Interviewer: The target is the histidine utilization repressor from Alphaproteobacteria: MAPSTPAPTAQDDPPLYQQVKDYIVSRILAGDWPEGGRVPSENELTREQGVSRMTVNRALRELTGEGWLDRVQGAGTFVAQTKPQSEILSIHNIADEIRARGHDHSAEICLLRREKARAFEAKLLGLKRGDTLFHSIIVHRENGQPIQLEDRYVSPAAAPAYMDQDFTRITPNHYLMQAAPLSEAEHMVMAVLPSDEERRLLEIDAGTPCLLLRRHTWSGKRPVTWARLLHPGDRYRLGGRFSAEDRDRD

The starting design is a 64-residue minibinder: SRRELIYRIADMVAKVGRKLRREGYSLMEVYRVARRMFKYLRELGVSKEIVREAALVFLKRMRQ

A model of the two together, with the target as the first chain:
């Protein structure tokens, strides 16, 4: 396997200090250097990148001012630690998004049942291990094409009639907003590769990266639901071209 | 192919980044989200080389 990350590329000829910045940031983004971990020294970077010390120094200064790095006098340069923070991404009801594009929404119920909470679900929903929770798995389709796989756990205390709903007519999100009005939500966006079953349900190949949105919501102090919303990366329209909120920034 | 996967990952992460920018998030906040997305791919076993290359493509796309 060839050494890894090439030093600054010559192909698009950004300034050398920008090439050094991109190298450092790409290593941080890729997880090679963890938060709080030491970044190579100016001398090491100068040697590795084959550029002047001034170039490296500028790159490190700019990255420090931008919040990527912490320079500690006498100790070195470190990847800045950030406090965990859920990003707030505007996520609409999937059926509403599809209809706003002028398209037909349909839902395929793959699972809707009561289950006993394991430690993970119990923690998220404010339950005890072994308590009953509701579990649904639904494929949402746009003009017949799968665009979202919804895997959702629901607190019975927050939404006792969840199991009685016809989710081919109303989405779980729509019902839950009625049954347990939203007071707080956490969202997390991840990139994943789909499992065999997810590929089958979403009708995608193994090489299709997917956008995973994890959503955790509360009504007052009560946890309501934990959901994994999985989208084929080539079909997801997070910044779609058909609504005011998704205006093309091209 | 390997190259195709790299570009598909980078394109998907850049779509998320552009959406966040339109919603008023700073570029640094966007990079933090991207970092988490790339980190999770590594945890799921995508090779570090693929993730590094996808991150580089992503950075170039965010400057354009």
């Amino acid at each position: 396997m060839a050494p890894s990350t090439p030093a600054p590329t010559a192909q698009d000829d950004p300034p050398l200090y920008q090439q050094v910045k991109d190298y450092i940031v790409s290593r941080i983004l890729a997880g090679d250097w963890p938060e709080g971990g030491r970044v190579p020294s100016e001398n090491e970077l100068t040697r590795e990148q084959g550029v002047s010390r001034m170039t490296v120094n500028r790159a490190l200064r700019e990255l420090t001012g931008e919040g990527w790095l912490d320079r500690v006098q006498g100790a070195g340069t470190f990847v800045a630690q950030t406090k965990p923070q859920s990003e707030i991404l505007s996520i609409h009801n999937i059926a509403d998004e599809i209809r706003a594009r002028g398209h037909d929404h349909s839902a395929e119920i793959c699972l809707l049942r009561r289950e006993k909470a394991r430690a993970f679900e119990a923690k998220l929903l404010g339950l005890k291990r072994g308590d009953t929770l509701f579990h649904s798995i639904i494929v949402h389709r746009e003009n017949g094409q799968p665009i979202q796989l919804e895997d959702r756990y629901v607190s019975p205390a927050a939404a006792p009639a969840y199991m009685d709903q016809d989710f081919t007519r109303i989405t779980p999100n729509h019902y839950l907003m009625q049954a347990a009005p939203l007071s707080e939500a956490e969202h997390m966006v991840m990139a994943v590769l789909p499992s065999d079953e997810e590929r089958r349900l979403l009708e995608i190949d193994a090489g299709t990266p997917c956008l995973l949105l994890r959503r955790h919501t509360w009504s007052g102090k009560r946890p309501v639901t934990w959901a994994r919303l999985l989208h084929p990366g080539d079909r997801y329209r997070l910044g779609g071209r058909f609504s005011a909120e998704d205006r093309d920034r091209d | 192919s390997r190259r195709e996967l790299i570009y598909r990952i980078a394109d998907m992460v850049a779509k998320v980044g552009r959406k966040l920018r339109r919603e008023g998030y700073s570029l640094m906040e966007v990079y933090r989200v991207a970092r988490r997305m790339f980190k999770y791919l590594r945890e799921l076993g995508v090779s570090k080389e693929i993730v590094r290359e996808a991150a580089l493509v992503f950075l170039k796309r965010m400057r354009q």

Where does it sit?

Designer: Its first two helices cover the target's strands around Val189 to Val192 and Leu211. Its second and third meet the target helix carrying Asp22 to Ala30. These structures and all effects on binding are a prediction model's presumably reasonable guesses, not measurements.

Interviewer: The first round changes binder Met37, which lies against target Val189, Met190 and Ala191, to Ile. Does that improve binding?

Designer: No, predicted binding is worse. The variant has no reliable placement, so its contacts are unknown. Perhaps branched Ile fits this strand less well than flexible Met.

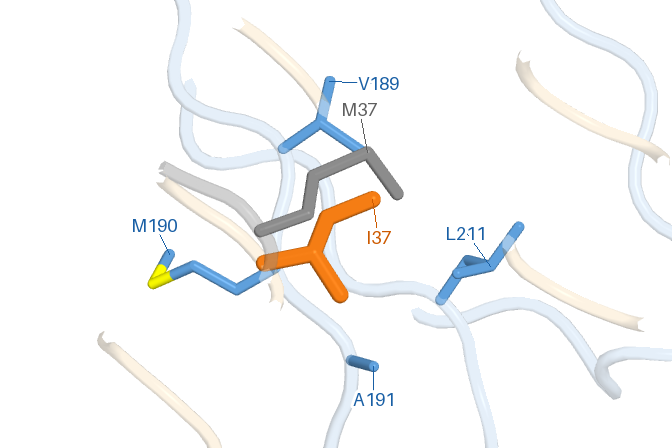
Met37 to Ile, with the old side chain gray, the new one orange, and target Val189, Met190, Ala191 and Leu211 blue. Each close-up shows one of several predicted models, with close polar atoms joined by dashes; the discussion ignores those that don't recur across predictions.

Interviewer: Binder Leu44 touches target Val192, while binder Arg52 meets target Arg27 and Ala30 and pairs with Asp32. How do Leu44 to Ala and Arg52 to Tyr fare together?

Designer: About as well as the baseline, by prediction, so neither is kept. Ala44 touches target Leu193, and Tyr52 meets Ser26 and Arg27. Their effects cannot be separated.

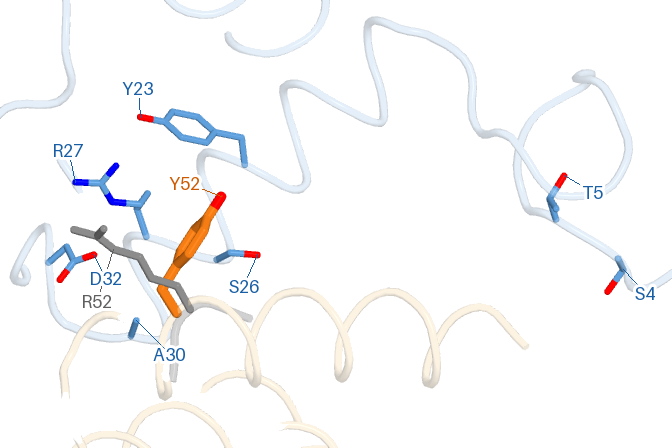
Arg52 to Tyr, near target Ser26, Arg27, Ala30 and Asp32.

Interviewer: Binder Arg8 forms salt bridges with target Asp205 and Asp234, hydrogen-bonds to Gly207's backbone and touches Pro209. Would I regret ordering Arg8 to Glu?

Designer: Probably; predicted binding gets worse. No dependable pose emerges, but an acid facing two aspartates would likely be repelled.

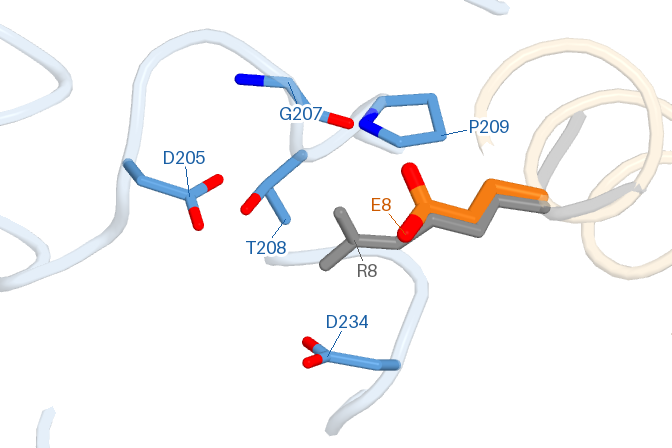
Arg8 to Glu, laid onto the earlier design's pose, near target Asp205, Gly207, Pro209 and Asp234.

Interviewer: Back to binder Arg52, between target Arg27 and Asp32. Would Arg52 to Glu make a stronger or weaker binder?

Designer: Stronger, by prediction, and it becomes the baseline. Glu52 forms a salt bridge with Arg27. Replacing repulsion with attraction there seemingly outweighs putting an acid near Asp32.

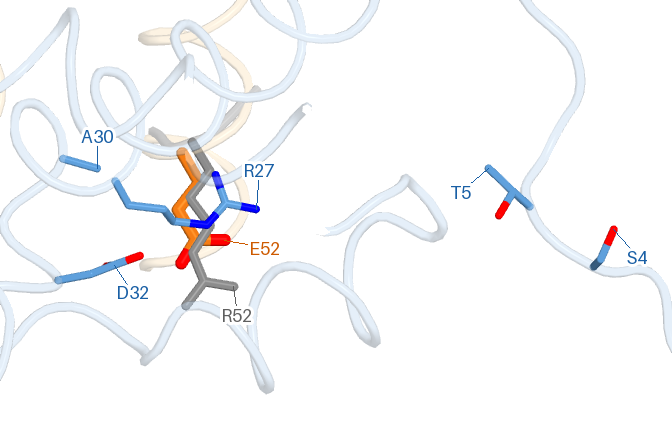
Arg52 to Glu, near target Arg27, Ala30 and Asp32.

Interviewer: Binder Arg22 only grazes target Leu238. Is Arg22 to Ser deleterious?

Designer: No, it is predicted to be neutral, and the baseline stands. Ser22 makes no lasting contact, suggesting a peripheral position.

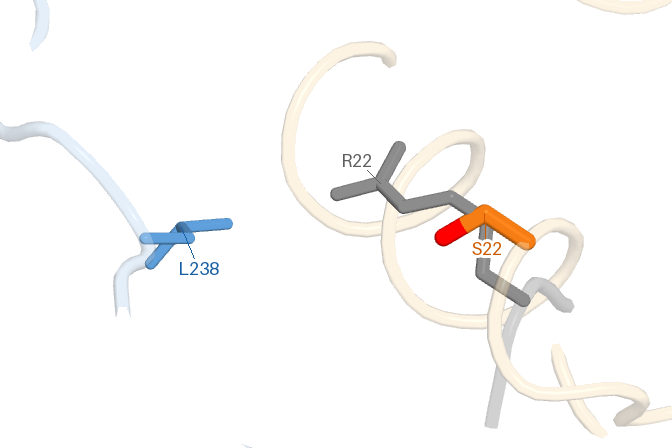
Arg22 to Ser, with target Leu238.

Interviewer: Binder Lys19 rests on target Leu238. Characterise the outcome of Lys19 to Glu.

Designer: Improved binding in the model, so it is kept. Glu19 merely brushes target Tyr236 and Leu238, but binder Lys15 and Val16 now engage Tyr236. The benefit may be indirect.

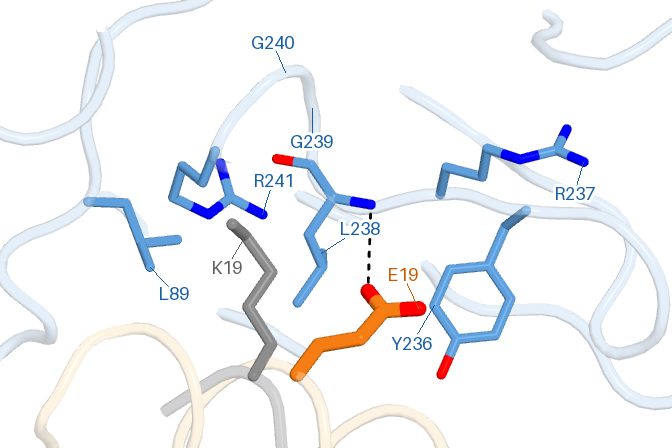
Lys19 to Glu, near target Leu89 and Tyr236 through Arg241.

Interviewer: Binder Val16 touches target Leu211 and Tyr236. Binder Arg42 bonds to target Ala30's backbone and pairs with Asp32. Does Val16 to Ile with Arg42 to Phe improve binding?

Designer: No, predicted binding is far worse. Ile16 touches Leu211 and Leu238, while Phe42 finds no steady partner. Losing arginine's polar bonds is a plausible cause, though either edit could be responsible.

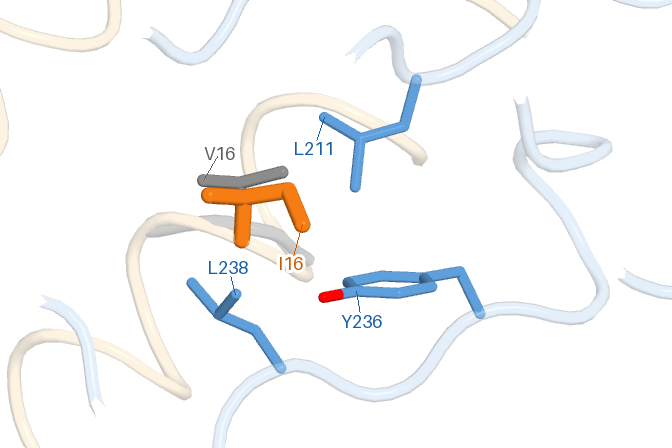
Val16 to Ile, near target Leu211, Tyr236 and Leu238.

Interviewer: Binder Ile9 touches target Pro209, and binder Leu59 lies across target Asp22, Val25, Ser26 and Leu29. How does Ile9 to Phe with Leu59 to Ala fare?

Designer: Far worse than the baseline, in the prediction. Phe9 meets target Ala191 and Val192, which binder Leu41 loses, and Ala59 reaches only Val25. Crowding at one site and lost packing at the other could both contribute.

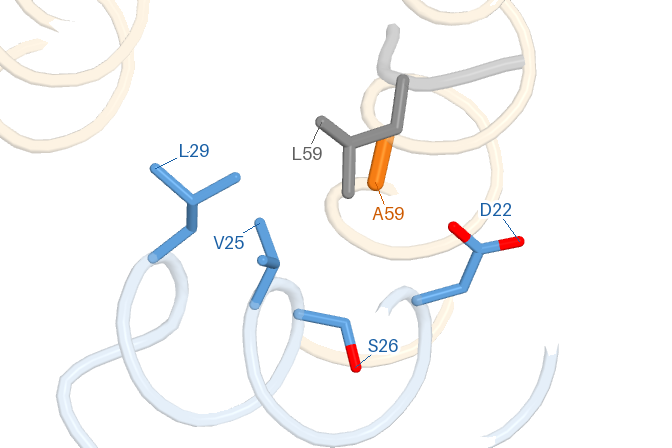
Leu59 to Ala, near target Asp22, Val25, Ser26 and Leu29.

Interviewer: Binder Glu29 has no consistent target contact. Would I regret ordering Glu29 to Gln?

Designer: Not really; computed binding is unchanged, and the edit is not kept. Gln29 hydrogen-bonds to target Gln85, perhaps gaining little over bonding to water.

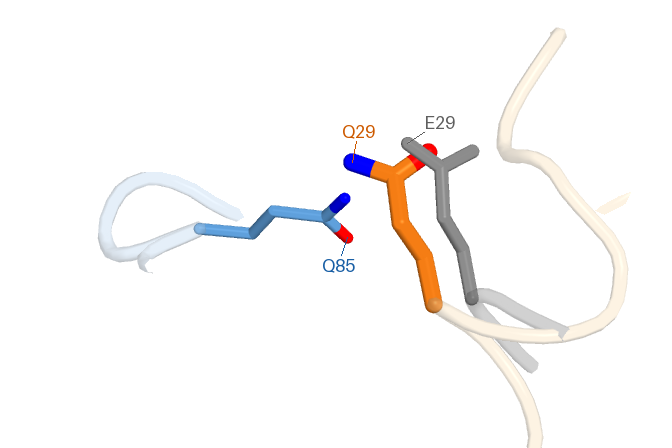
Glu29 to Gln, with target Gln85.

Interviewer: Binder Phe38 sits against target Leu29. With Phe38 to Ile, is the binder stronger or weaker?

Designer: Much weaker, the model predicts. Ile38 touches Leu29 and Ala30, but binder Arg35 and Met37 lose packing against target Ile28 and Val189, respectively. The ring may help seat the whole helix.

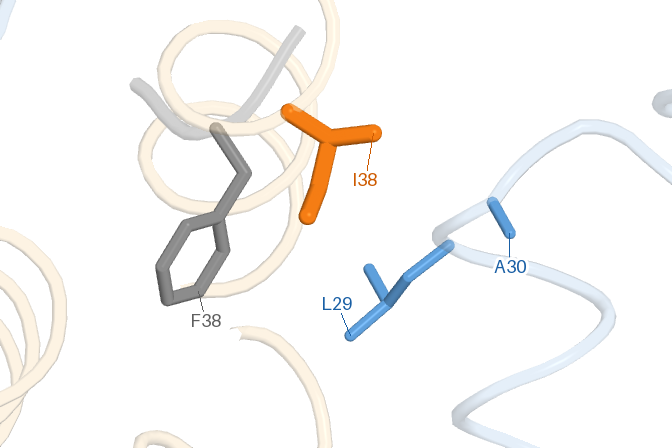
Phe38 to Ile, near target Leu29 and Ala30.

Interviewer: Binder Val46 touches target Leu193, and binder Glu52 pairs with target Arg27. Is Val46 to Ala with Glu52 to Met deleterious?

Designer: Yes, severely so in the prediction. Ala46 loses its contact, and Met52 touches target Arg27 and Ala30 without a salt bridge. Either loss could matter.

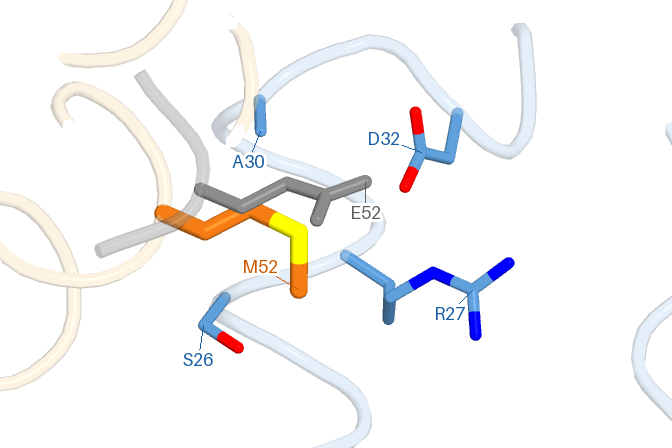
Glu52 to Met, near target Ser26, Arg27, Ala30 and Asp32.

Interviewer: Binder Arg32 leans on target Thr82. Characterise the outcome of Arg32 to Gln.

Designer: Improved predicted binding, and it joins the baseline. Gln32 still touches Thr82, so the contacts do not explain the gain.

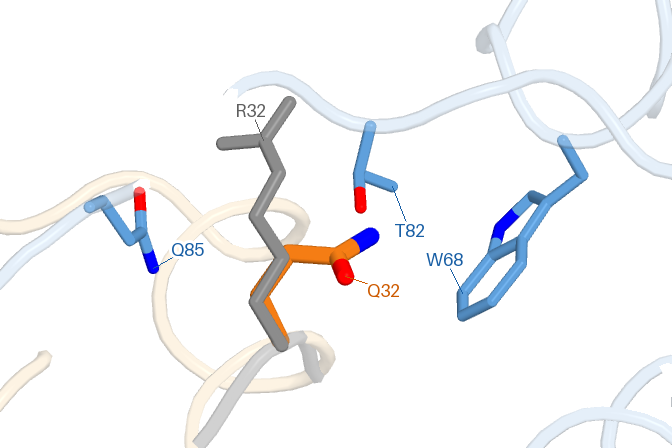
Arg32 to Gln, near target Trp68, Thr82 and Gln85.

Interviewer: Binder Tyr40 covers target Met190 and Val192. Does Tyr40 to Arg improve binding?

Designer: No, modelled binding is far worse. Arg40 retains only Met190. A charged side chain probably covers this nonpolar patch less well than a ring.

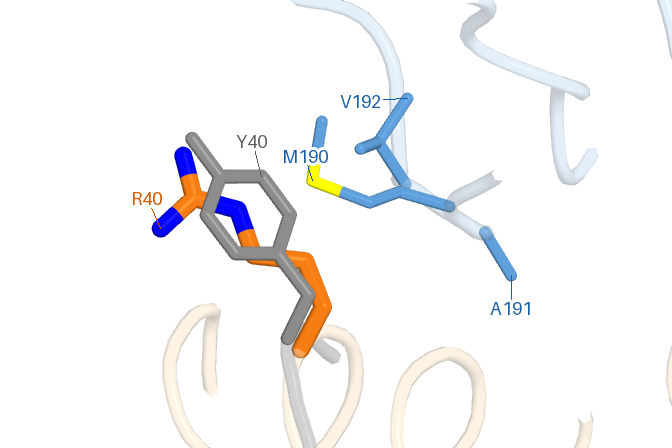
Tyr40 to Arg, near target Met190, Ala191 and Val192.

Interviewer: Binder Lys60 has no regular partner on the target. How does Lys60 to Gln fare?

Designer: About equally, by prediction, so the baseline stays. Gln60 has no partner either, which likely explains it.

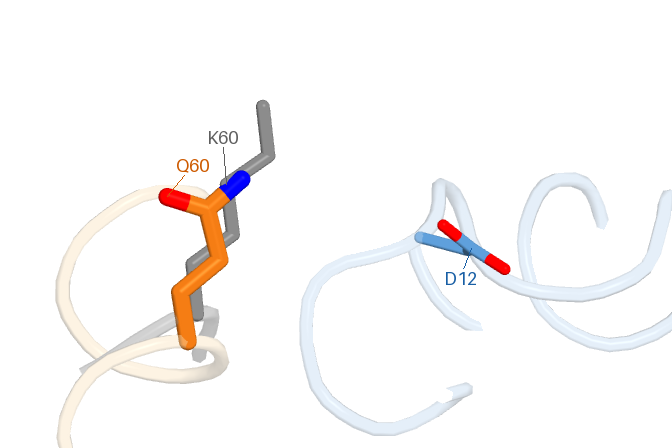
Lys60 to Gln, with target Asp12.

Interviewer: Binder Leu41 nestles against target Ala191 and Val192. Would I regret ordering Leu41 to Ile?

Designer: Probably; expected binding falls sharply. Ile41 keeps only Ala191, and binder Ile9, Val33 and Arg36 also lose contacts. Branching next to the backbone may disturb a close fit.

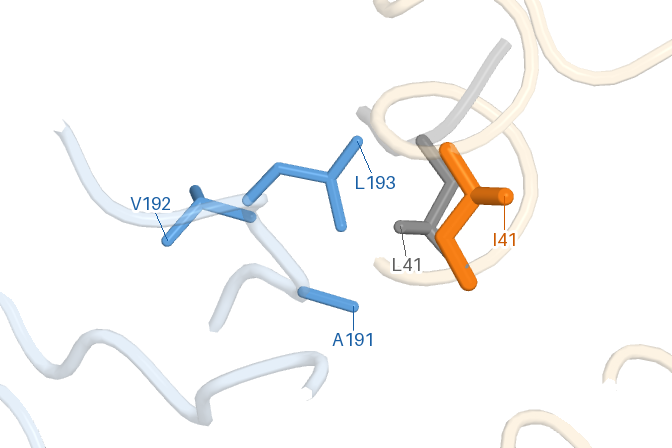
Leu41 to Ile, near target Ala191, Val192 and Leu193.

Interviewer: Binder Met12 sits among target Ala191, Pro209, Cys210, Leu211 and Gly233, and binder Glu23 touches target Phe242. Would Met12 to Leu with Glu23 to Ser bind more strongly or weakly?

Designer: More strongly, by prediction, and both carry forward. Leu12 keeps those contacts except Gly233, whose backbone now bonds to binder Lys15. Ser23 hydrogen-bonds to Phe242's backbone, and binder Val16 also reaches Phe242. The helix may sit better along this target loop, but neither edit can take sole credit.

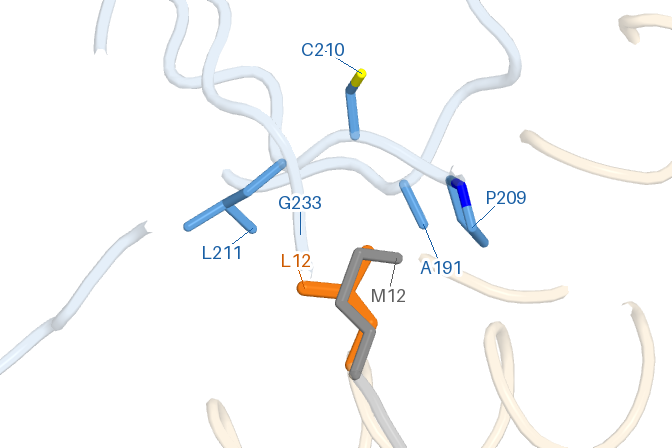
Met12 to Leu, near target Ala191, Pro209, Cys210, Leu211 and Gly233.

Interviewer: On this baseline, binder Leu41 still touches target Ala191 and Val192. Is Leu41 to Ile deleterious in this round?

Designer: Yes, predicted binding is again far worse. This time Ile41 keeps both contacts and adds Leu193, while binder Lys15 loses its bond to target Tyr236. Side-chain shape therefore seems a likelier common cause than losing Val192.

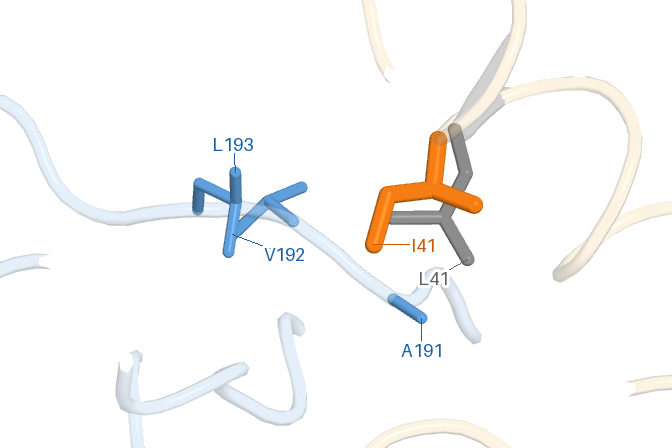
Leu41 to Ile, with target Ala191, Val192 and Leu193.

Interviewer: Which design is best overall?

Designer: The one carrying Met12 to Leu, Lys19 to Glu, Glu23 to Ser, Arg32 to Gln and Arg52 to Glu, predicted to bind far better than the start: SRRELIYRIADLVAKVGRELRRSGYSLMEVYQVARRMFKYLRELGVSKEIVEEAALVFLKRMRQ

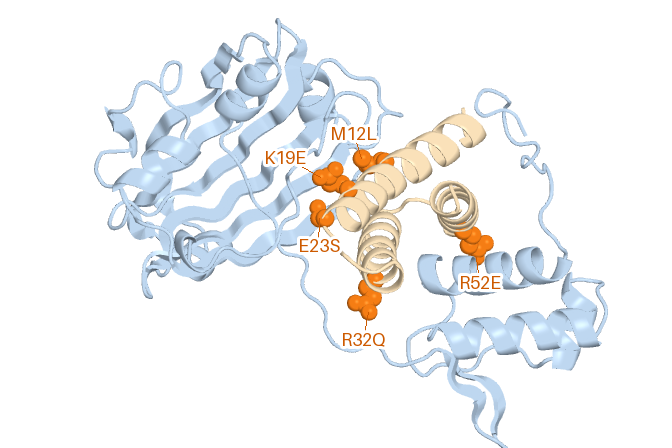
The final complex, with the target pale blue, the binder pale orange and the changed side chains as orange spheres.

Interviewer: What does this target want from a binder?

Designer: The predictions favor closely fitted hydrophobic side chains: binder Met37, Tyr40 and Leu41 on the target's Val189 to Val192 strand, and binder Phe38 on target Leu29. Around these, they favor complementary charges, with binder Arg8 at target Asp205 and binder Glu52 at target Arg27.

On the binder, they also prefer Glu19 and Gln32, for less clear reasons, and Leu12 with Ser23 as a pair. Arg42 and the nonpolar Ile9, Val16, Val46 and Leu59 look worth keeping, though that evidence comes from paired edits. Edits at 22, 29 and 60 change little. The predictions disfavor Ile at 37, 38 or 41, Glu at 8, and Arg in place of the ring at 40.